Editing a nanobody against a toxin-antitoxin translational repressor

The target is the cytotoxic translational repressor of a toxin-antitoxin stability system from Candidatus Kaiserbacteria, possibly one domain of it.

Target sequence: MEWTFFFSQQAEKFLAHRHLPDTFAIEPVRRAIQKLMGEVVAVDLRKTSGKWVNCYRVRTGKVRVIFSINFERYHVLIEVVDNRGSVYR

Starting nanobody, numbered sequentially from its first residue: DVQLVESGGGLVNPGGSLRLSCAASGRTDSISITGWFRQAPGKEREFVVAIYSNGSTKDAVSLEGRFTISRDNAKNTVYLQINSLRPEDTAVYYCASTPLYIVAPQLPVEYFDYWGQGTLVTVSS

Predicted complex (target, then binder):
Amino acid sequence: MEWTFFFSQQAEKFLAHRHLPDTFAIEPVRRAIQKLMGEVVAVDLRKTSGKWVNCYRVRTGKVRVIFSINFERYHVLIEVVDNRGSVYR
Amino acid sequence: DVQLVESGGGLVNPGGSLRLSCAASGRTDSISITGWFRQAPGKEREFVVAIYSNGSTKDAVSLEGRFTISRDNAKNTVYLQINSLRPEDTAVYYCASTPLYIVAPQLPVEYFDYWGQGTLVTVSS
């Protein structure tokens, strides 16, 4: 089974404005999924709360990605992509 | 809504080339992906190639790079260049678009909301 990734407008615009490929967000999320499925993977993964309840956050280097998963349909929704401490206009 | 109109289909000899056009109108600023699909007689509609709003492209691996997609933003038109045509490329070619930014190994037909009428490409045998 292969995963389908959907990007929010914020995530799409962040990547476009920074001239970053979608793999910039997808690769950390793939590692997070492996860990959630029980594989031994070194990844900074946490569940989120508040506004982002029922989501996960993955960090790698300067990147933070907030996403949600439908394990039955193999869908991932990438909600937020940003850099730690970055302000974007 | 978005309207798509294909053109450029026709009869070509094997080894030839053809350029198809897909002119978009309406709410074209909402388009995230424009793709080309094709349907040969007796077969399911299949993904050929797509271009994203950010300019990146994706093609079906089995097509060996013979299909190239490009875009002219001033004309709201997407092109499909087909080279080294073979009889098995005979099909109705469809342009389609979606407002969704989707990444998957093959882009499924069901995620595309707007479709053109199709243009027939016939490669003589």

All structures and binding effects described here are computed predictions; none has been measured.

1. Would L100→W disrupt binding to the target? L100 sits in the binder's CDR3 loop and only grazes F6, on one of the target's strands. No, the edit is predicted to enhance binding, and W100 joins the running best. The new side chain lies against the target's F6, F7 and L77. Elsewhere, the binder's Y111 gains a hydrogen bond to T4, while V103 loses its contact with F7. A likely reason for the gain is that a large aromatic ring covers more of this greasy patch than leucine does.

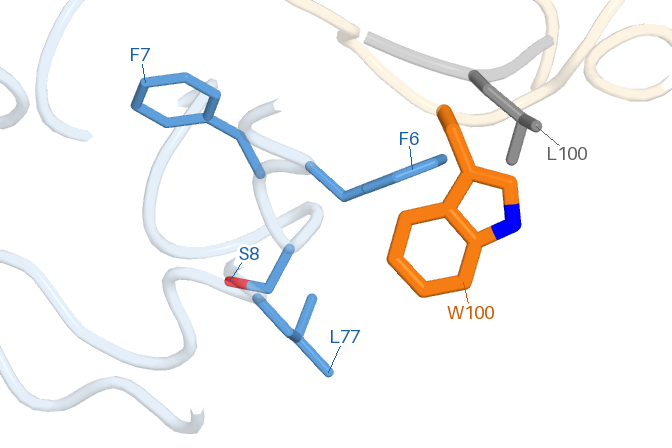
Close-up of L100→W, with the old side chain in gray, the new one in orange and the target's F6, F7, S8 and L77 in blue. Throughout, dashed lines are the polar contacts of just the one model drawn; some don't hold up in repeat predictions, and the text doesn't count them.

2. Does the variant carrying both S53→A and Y111→F represent an improvement in binding to the target? In CDR2, S53 hydrogen-bonds to the target's E12. In CDR3, Y111 hydrogen-bonds to T4 and H75 and rests against T4 and F6. No, it is a large predicted regression, and the running best stays as it is. A53 has no steady contact with the target. F111 still lies against T4, F6 and H75 but makes no hydrogen bonds, and the binder's S32 also loses one to E12. Lost polar contacts probably explain much of the drop, though the pair cannot show which edit costs more.

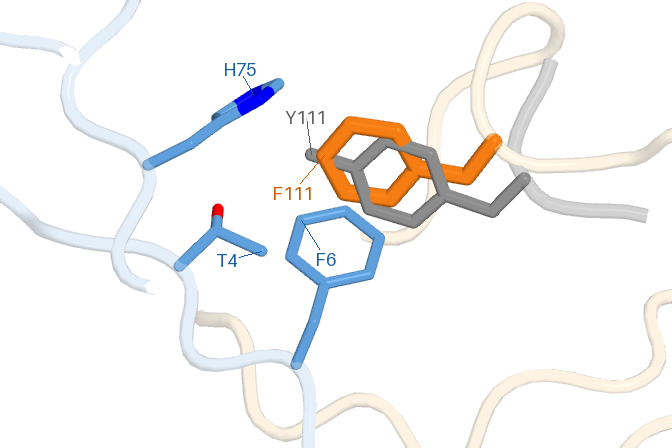
Close-up of Y111→F beside the target's T4, F6 and H75.

3. Will Y101→W, made together with A104→V, let the binder engage the target more strongly? Both residues are in CDR3. Y101 pairs with F7 backbone to backbone, lies against F7, E12 and D22, and hydrogen-bonds to D22; A104 rests on T4. No, the mutant is expected to engage far less strongly, so neither edit is kept. The model does not settle on a way for it to bind, which leaves no new contacts to interpret. Tryptophan is bulkier than tyrosine and lacks its hydroxyl, and valine is bulkier than alanine, so either swap could upset a close fit.

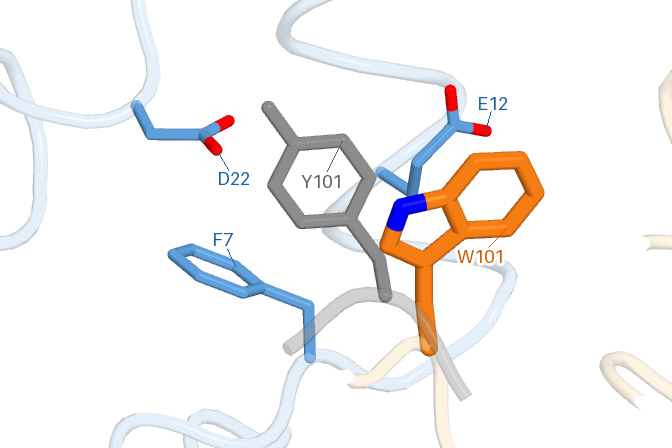
Close-up of Y101→W beside the target's F7, E12 and D22.

4. Does combining S32→R with Y101→S undermine what the running best already does well against the target? S32, in CDR1, hydrogen-bonds to E12. Y101 has the contacts with F7, E12 and D22 just described. Yes, the pair is predicted to undermine it badly, and the running best is unchanged. Again the model finds no dependable placement for the mutant. Serine is too small to replace the broad contact surface of tyrosine, which may matter here. An arginine near the acidic E12 sounds attractive on charge alone, but it does not rescue this combination.

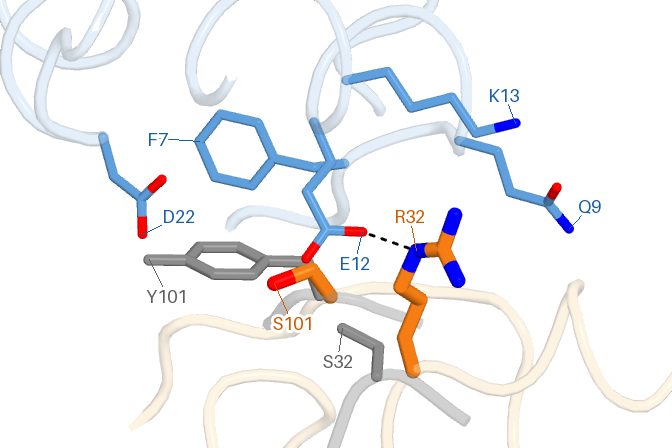
Close-up of Y101→S and S32→R, with the target's F7, Q9, E12, K13 and D22 drawn.

5. I hope you don't mind my asking, but does P105→S, paired with V109→A, reduce how well the binder holds onto the target? Both positions are in CDR3. P105 rests against E2, in a target loop, while V109 has no steady contact. No, the predicted hold becomes firmer, and both edits are carried forward. S105 now hydrogen-bonds to E2, something the proline side chain cannot do, and this may be part of the gain. A109 still touches nothing steadily. Elsewhere, the binder's E110 forms a salt bridge with R73, V103 regains F7 and Y111 adds contact with H75, while S32 loses its bond to E12. The credit belongs to the pair.

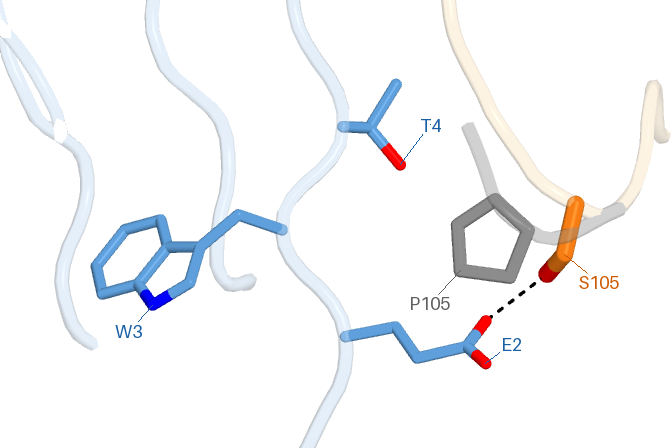
Close-up of P105→S beside the target's E2, W3 and T4.

6. Should W100→E and Y111→W go into the affinity-maturation round together? W100 now covers the target's F6, F7, S8 and L77. Y111 hydrogen-bonds to T4 and H75 and lies against T4, F6 and H75. No; the two edits seem to undermine the predicted binding severely, and they are dropped. The whole binder shifts on the target. E100 merely brushes F6, and W111 keeps only T4. The salt bridge from E110 to R73 disappears, as does a backbone hydrogen bond from the binder's S30 to Q9. A negative charge is a poor substitute for an aromatic ring on a greasy patch, which probably contributes, but W111 may share the blame.

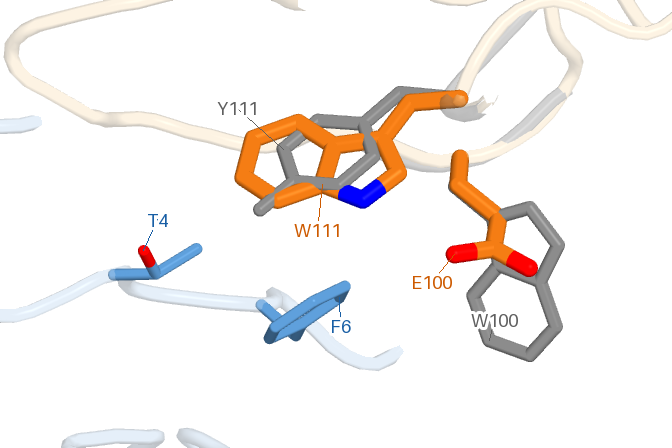
Close-up of Y111→W and W100→E beside the target's T4 and F6, with the old binder laid onto the new pose.

7. Would W100→Y together with I102→L disrupt binding to the target? W100 has the broad contact with F6, F7, S8 and L77, and its CDR3 neighbor I102 lies against F6. Yes, binding is predicted to be badly disrupted, and the running best stands. Y100 reaches only F6, while L102 touches both T4 and F6. S30 loses its backbone hydrogen bond to Q9, and Y111 loses its bond to T4. Tyrosine is aromatic but smaller and more polar than tryptophan, so it may cover the patch less well. The contribution of L102 cannot be separated out.

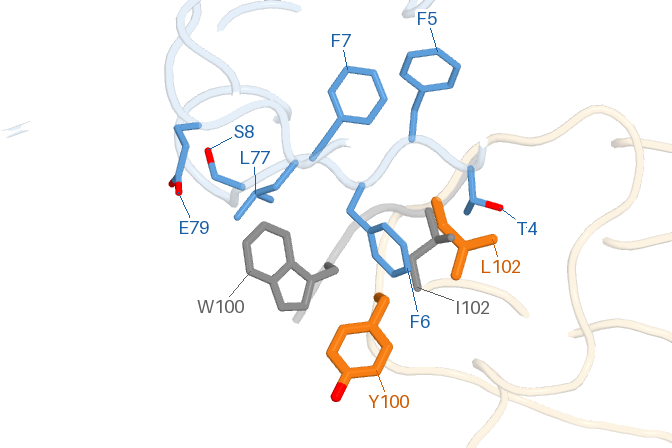
Close-up of W100→Y and I102→L, with the target's T4, F5, F6, F7, S8, L77 and E79 drawn.

8. Does the variant with I33→V and N54→S represent an improvement in binding to the target? I33 is in CDR1 and N54 in CDR2, and neither has steady contact with the target. Yes, a predicted improvement, and both edits enter the running best. V33 and S54 remain without steady contacts. The changes appear elsewhere: the backbone of the binder's D29 gains a hydrogen bond to Q9, while Y101 loses its packing against F7 and its hydrogen bond to D22. That mixed balance does not clearly explain the gain, and nothing shows which edit matters.

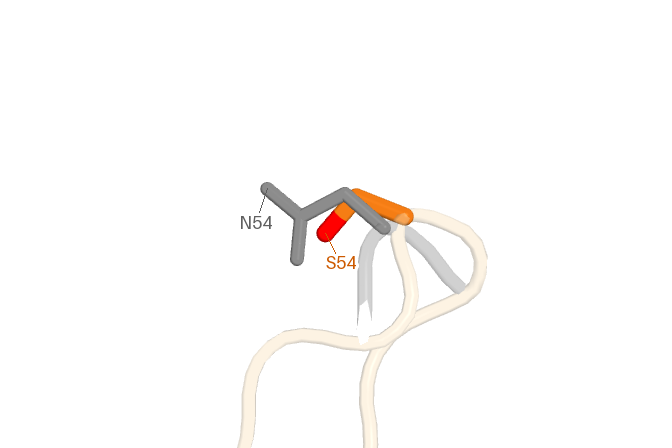
Close-up of N54→S, with no target residue near enough to be drawn.

9. Will S30→N let the binder engage the target more strongly? S30 is in CDR1 and makes only slight contact with Q9, on a target helix. No, the mutant is predicted to engage about as strongly, and the running best keeps its serine. N30 makes the same slight contact. Both side chains are polar, and with so little touching the target, there may be little for the swap to alter.

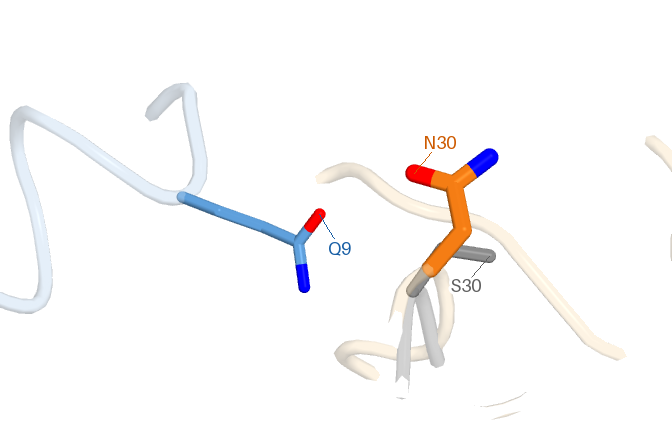
Close-up of S30→N beside the target's Q9.

10. Does W100→F, combined with Y101→R, undermine what the running best already does well against the target? W100 covers F6, F7, S8 and L77. Y101 keeps its backbone pairing with F7 and lies against E12. Yes, the predicted damage is large, and neither edit is kept. F100 retains F6, S8 and L77 but loses F7. R101 gains a salt bridge with D22 and touches F7, E12 and D22, while S32 and S53 each gain a hydrogen bond to E12. D29 loses its bond to Q9. The smaller ring at 100 is a plausible weakness, but the many added polar contacts leave the size of the loss unexplained.

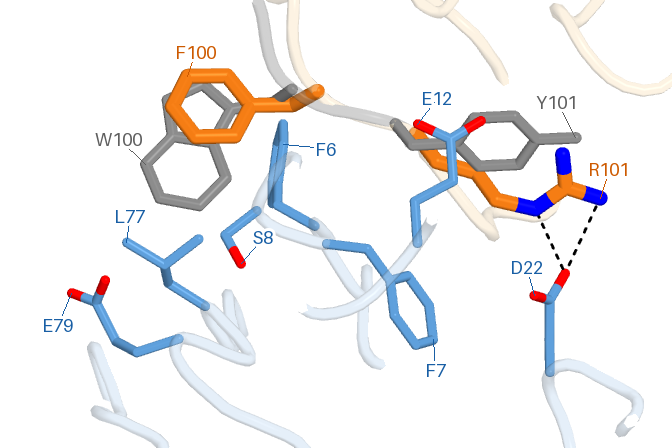
Close-up of W100→F and Y101→R, with the target's F6, F7, S8, E12, D22, L77 and E79 drawn.

11. I hope you don't mind my asking, but does pairing D29→G with Y111→H reduce how well the binder holds onto the target? D29 uses its backbone to hydrogen-bond with Q9, and Y111 bonds to T4 and H75 while lying against T4, F6 and H75. Yes, the predicted hold is much reduced, and the running best is retained. G29 keeps the backbone bond. H111 still touches T4, F6 and H75, but both hydrogen bonds are gone. That loss is the clearest visible change and a likely contributor, although the glycine could matter in ways the contacts do not reveal.

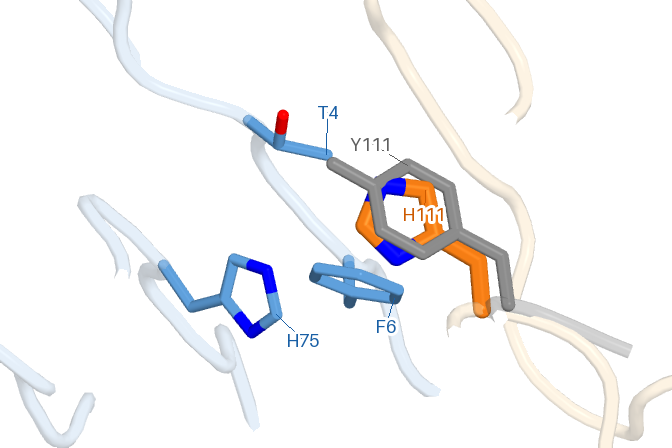
Close-up of Y111→H beside the target's T4, F6 and H75.

12. Should S105→T and L107→F go into the affinity-maturation round? S105 hydrogen-bonds to E2, and L107, also in CDR3, has no steady contact. No; together they seem to undermine the predicted binding, and the running best is unaltered. T105 keeps the hydrogen bond and even adds packing against E2, while F107 still touches nothing steadily. The contacts therefore do not explain the loss, and it cannot be assigned to either edit.

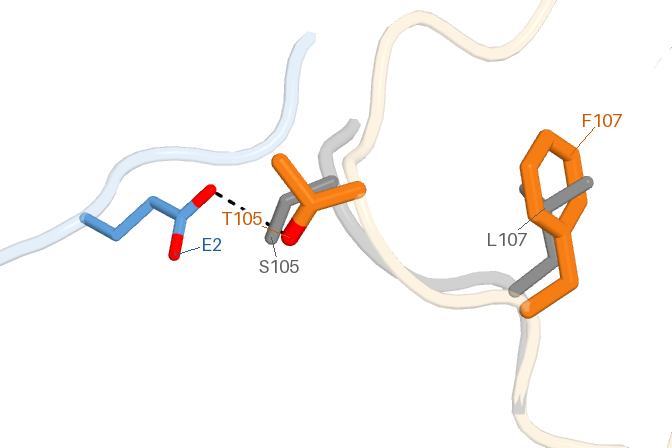
Close-up of S105→T and L107→F beside the target's E2.

13. Would W100→K disrupt binding to the target? This edit stands alone, replacing the ring that covers F6, F7, S8 and L77. Yes, binding is predicted to be severely disrupted, and W100 stays. The model reaches no reliable arrangement for the mutant, so its contacts cannot be read. The likely reason is that lysine brings a positive charge and no aromatic surface to a patch that is mostly hydrophobic.

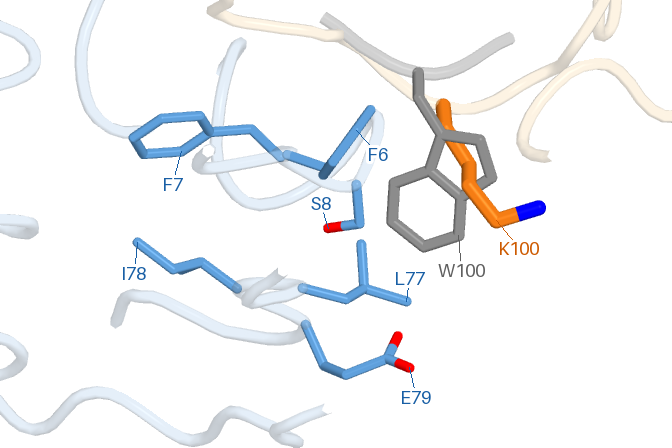
Close-up of W100→K, with the target's F6, F7, S8, L77, I78 and E79 drawn.

14. Does the S30→Q variant represent an improvement in binding to the target? S30 has only its slight contact with Q9. No; predicted binding is neither better nor worse, and the serine remains. Q30 touches Q9 just as lightly. As with asparagine, a longer polar side chain finds no new steady partner here, which fits the flat result.

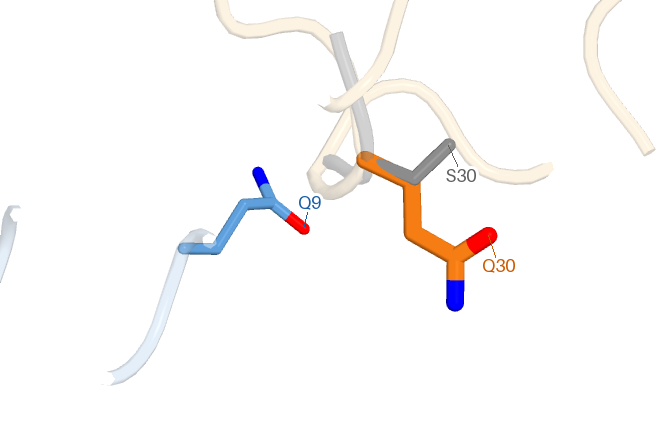
Close-up of S30→Q beside the target's Q9.

15. Will W100→F, this time alone, let the binder engage the target more strongly? The tryptophan it replaces covers F6, F7, S8 and L77. No, less strongly, according to the prediction, and the running best keeps W100. F100 holds on to F6 and L77 only. S32 gains a hydrogen bond to E12, the backbone of P99 gains one to Q9, and Y101 regains F7, but D29 loses its bond to Q9. The smaller ring's reduced coverage is the probable cause. The loss is plain, yet milder than when Y101→R comes along with it.

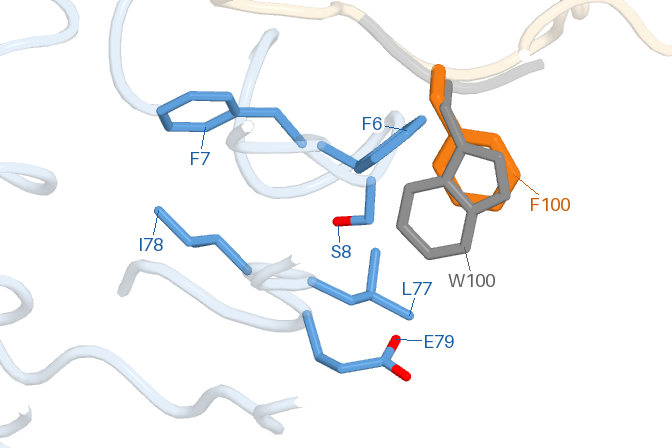
Close-up of W100→F, with the target's F6, F7, S8, L77, I78 and E79 drawn.

16. Does S30→Y together with Y101→R undermine what the running best already does well against the target? S30 grazes Q9, while Y101 pairs with the backbone of F7 and lies against E12. Yes, the mutant is predicted to bind less well, and it is set aside. Y30 still only grazes Q9. R101 keeps the backbone pairing and E12, and adds a salt bridge with D22; S32 and S53 both gain hydrogen bonds to E12. These contacts look favorable, so they do not account for the loss. Opposite charges meeting is evidently no guarantee of a better prediction.

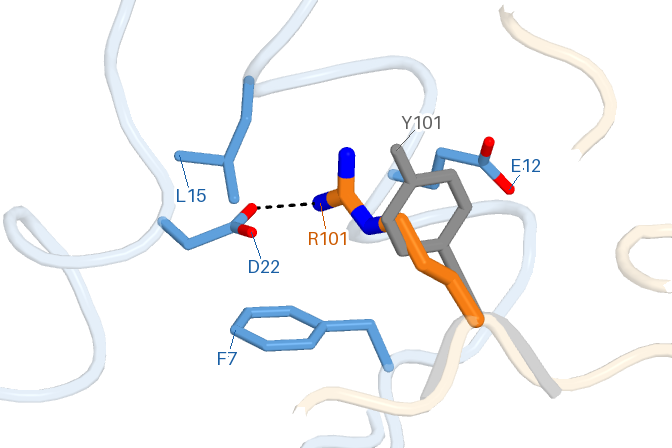
Close-up of Y101→R beside the target's F7, E12, L15 and D22.

17. I hope you don't mind my asking, but does D29→N with S105→A reduce how well the binder holds onto the target? D29 contributes a backbone hydrogen bond to Q9, and S105 a hydrogen bond to E2. Yes, the predicted hold is reduced, and both original residues stay. N29 keeps its backbone bond, whereas A105 has no steady contact. Alanine's side chain cannot hydrogen-bond, so losing E2 is a reasonable suspect, but removing the charge at position 29 may also play a part.

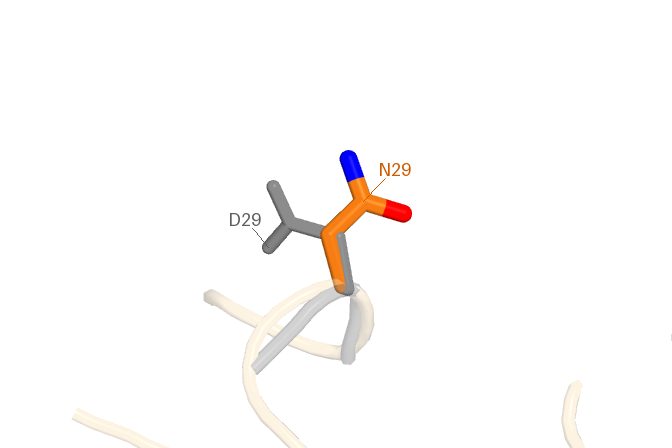
Close-up of D29→N, with no target residue near enough to be drawn.

18. Should I31→L go into the affinity-maturation round? I31, in CDR1, makes only slight contact with Q9. No; it seems to undermine the predicted binding, and the isoleucine is kept. L31 makes the same slight contact. The two side chains are equally greasy and alike in size, differing mainly in shape, and the contacts do not explain the loss.

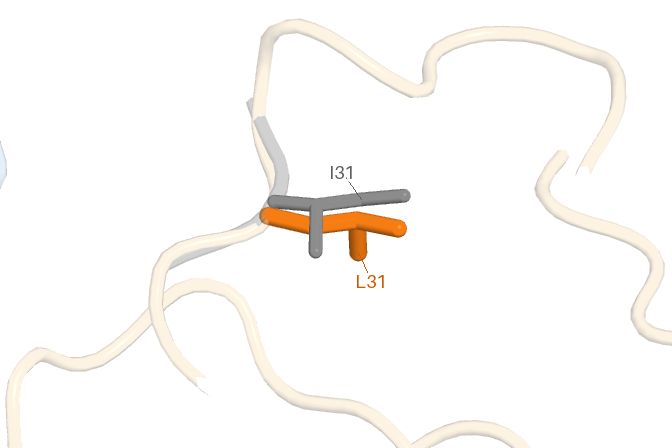
Close-up of I31→L, with no target residue near enough to be drawn.

19. Would Y101→W, now paired with I102→L, disrupt binding to the target? Y101 pairs with F7 through the backbone and lies against E12, while I102 rests on F6. Yes, binding is predicted to be badly disrupted, and the running best survives intact. The model offers no trustworthy placement for the mutant. Tryptophan's extra bulk at 101 may be hard to accommodate, as both pairs containing it fare very poorly, but neither pair isolates it.

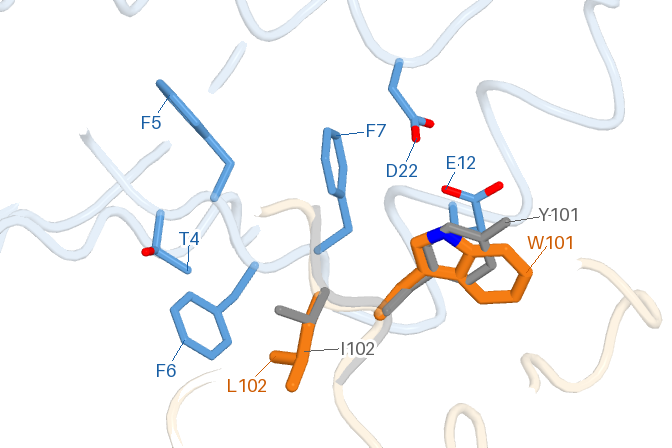
Close-up of Y101→W and I102→L, with the target's T4, F5, F6, F7, E12 and D22 drawn.

The overall best is the running best from mutant 8, carrying L100→W, P105→S, V109→A, I33→V and N54→S. It is predicted to bind far better than the starting nanobody.

Final nanobody: DVQLVESGGGLVNPGGSLRLSCAASGRTDSISVTGWFRQAPGKEREFVVAIYSSGSTKDAVSLEGRFTISRDNAKNTVYLQINSLRPEDTAVYYCASTPWYIVASQLPAEYFDYWGQGTLVTVSS

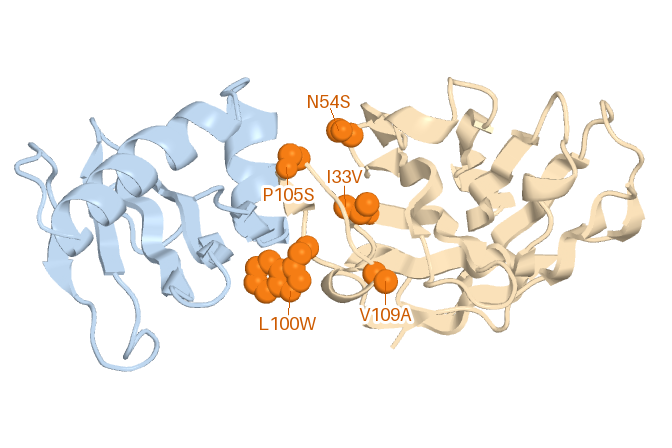
The whole final complex, with the target in pale blue, the binder in pale orange and the side chains that differ from the start as orange spheres.

What does this target want from a binder? The predictions favor a CDR3 that lays a broad aromatic side chain over F6, F7, S8 and L77. Tryptophan at 100 does this best among the residues tried. Phenylalanine alone is worse and lysine alone far worse, while tyrosine and glutamate fail in pairs. The advice is to keep that patch covered and keep charge away from it.

Position 111 favors a tyrosine, which combines ring contact with hydrogen bonds to T4 and H75. Phenylalanine, histidine and tryptophan all accompany large losses, though always beside another edit. Position 101 also favors tyrosine, next to F7 and E12. Tryptophan, serine and arginine all lose there, again only in pairs, and arginine's salt bridge with D22 does not prevent it.

At 105, a small side chain that can hydrogen-bond to E2 looks suitable. Serine arrives in a winning pair, and alanine and threonine appear in losing ones. Between these positions, I102, V103 and A104 supply greasy contacts along the F5 to F7 strand and T4; V103 is never edited, and changes to the other two appear only in losing pairs. E110 offers a negative charge to R73, but it too is never edited.

CDR1 plays a lighter role. Position 30 tolerates polar swaps without benefit, I31 is best left alone, and D29 reaches Q9 through its backbone, so that bond survives a change of side chain. Finally, contacts are an incomplete guide: some mutants keep or gain them and are still predicted to bind less well.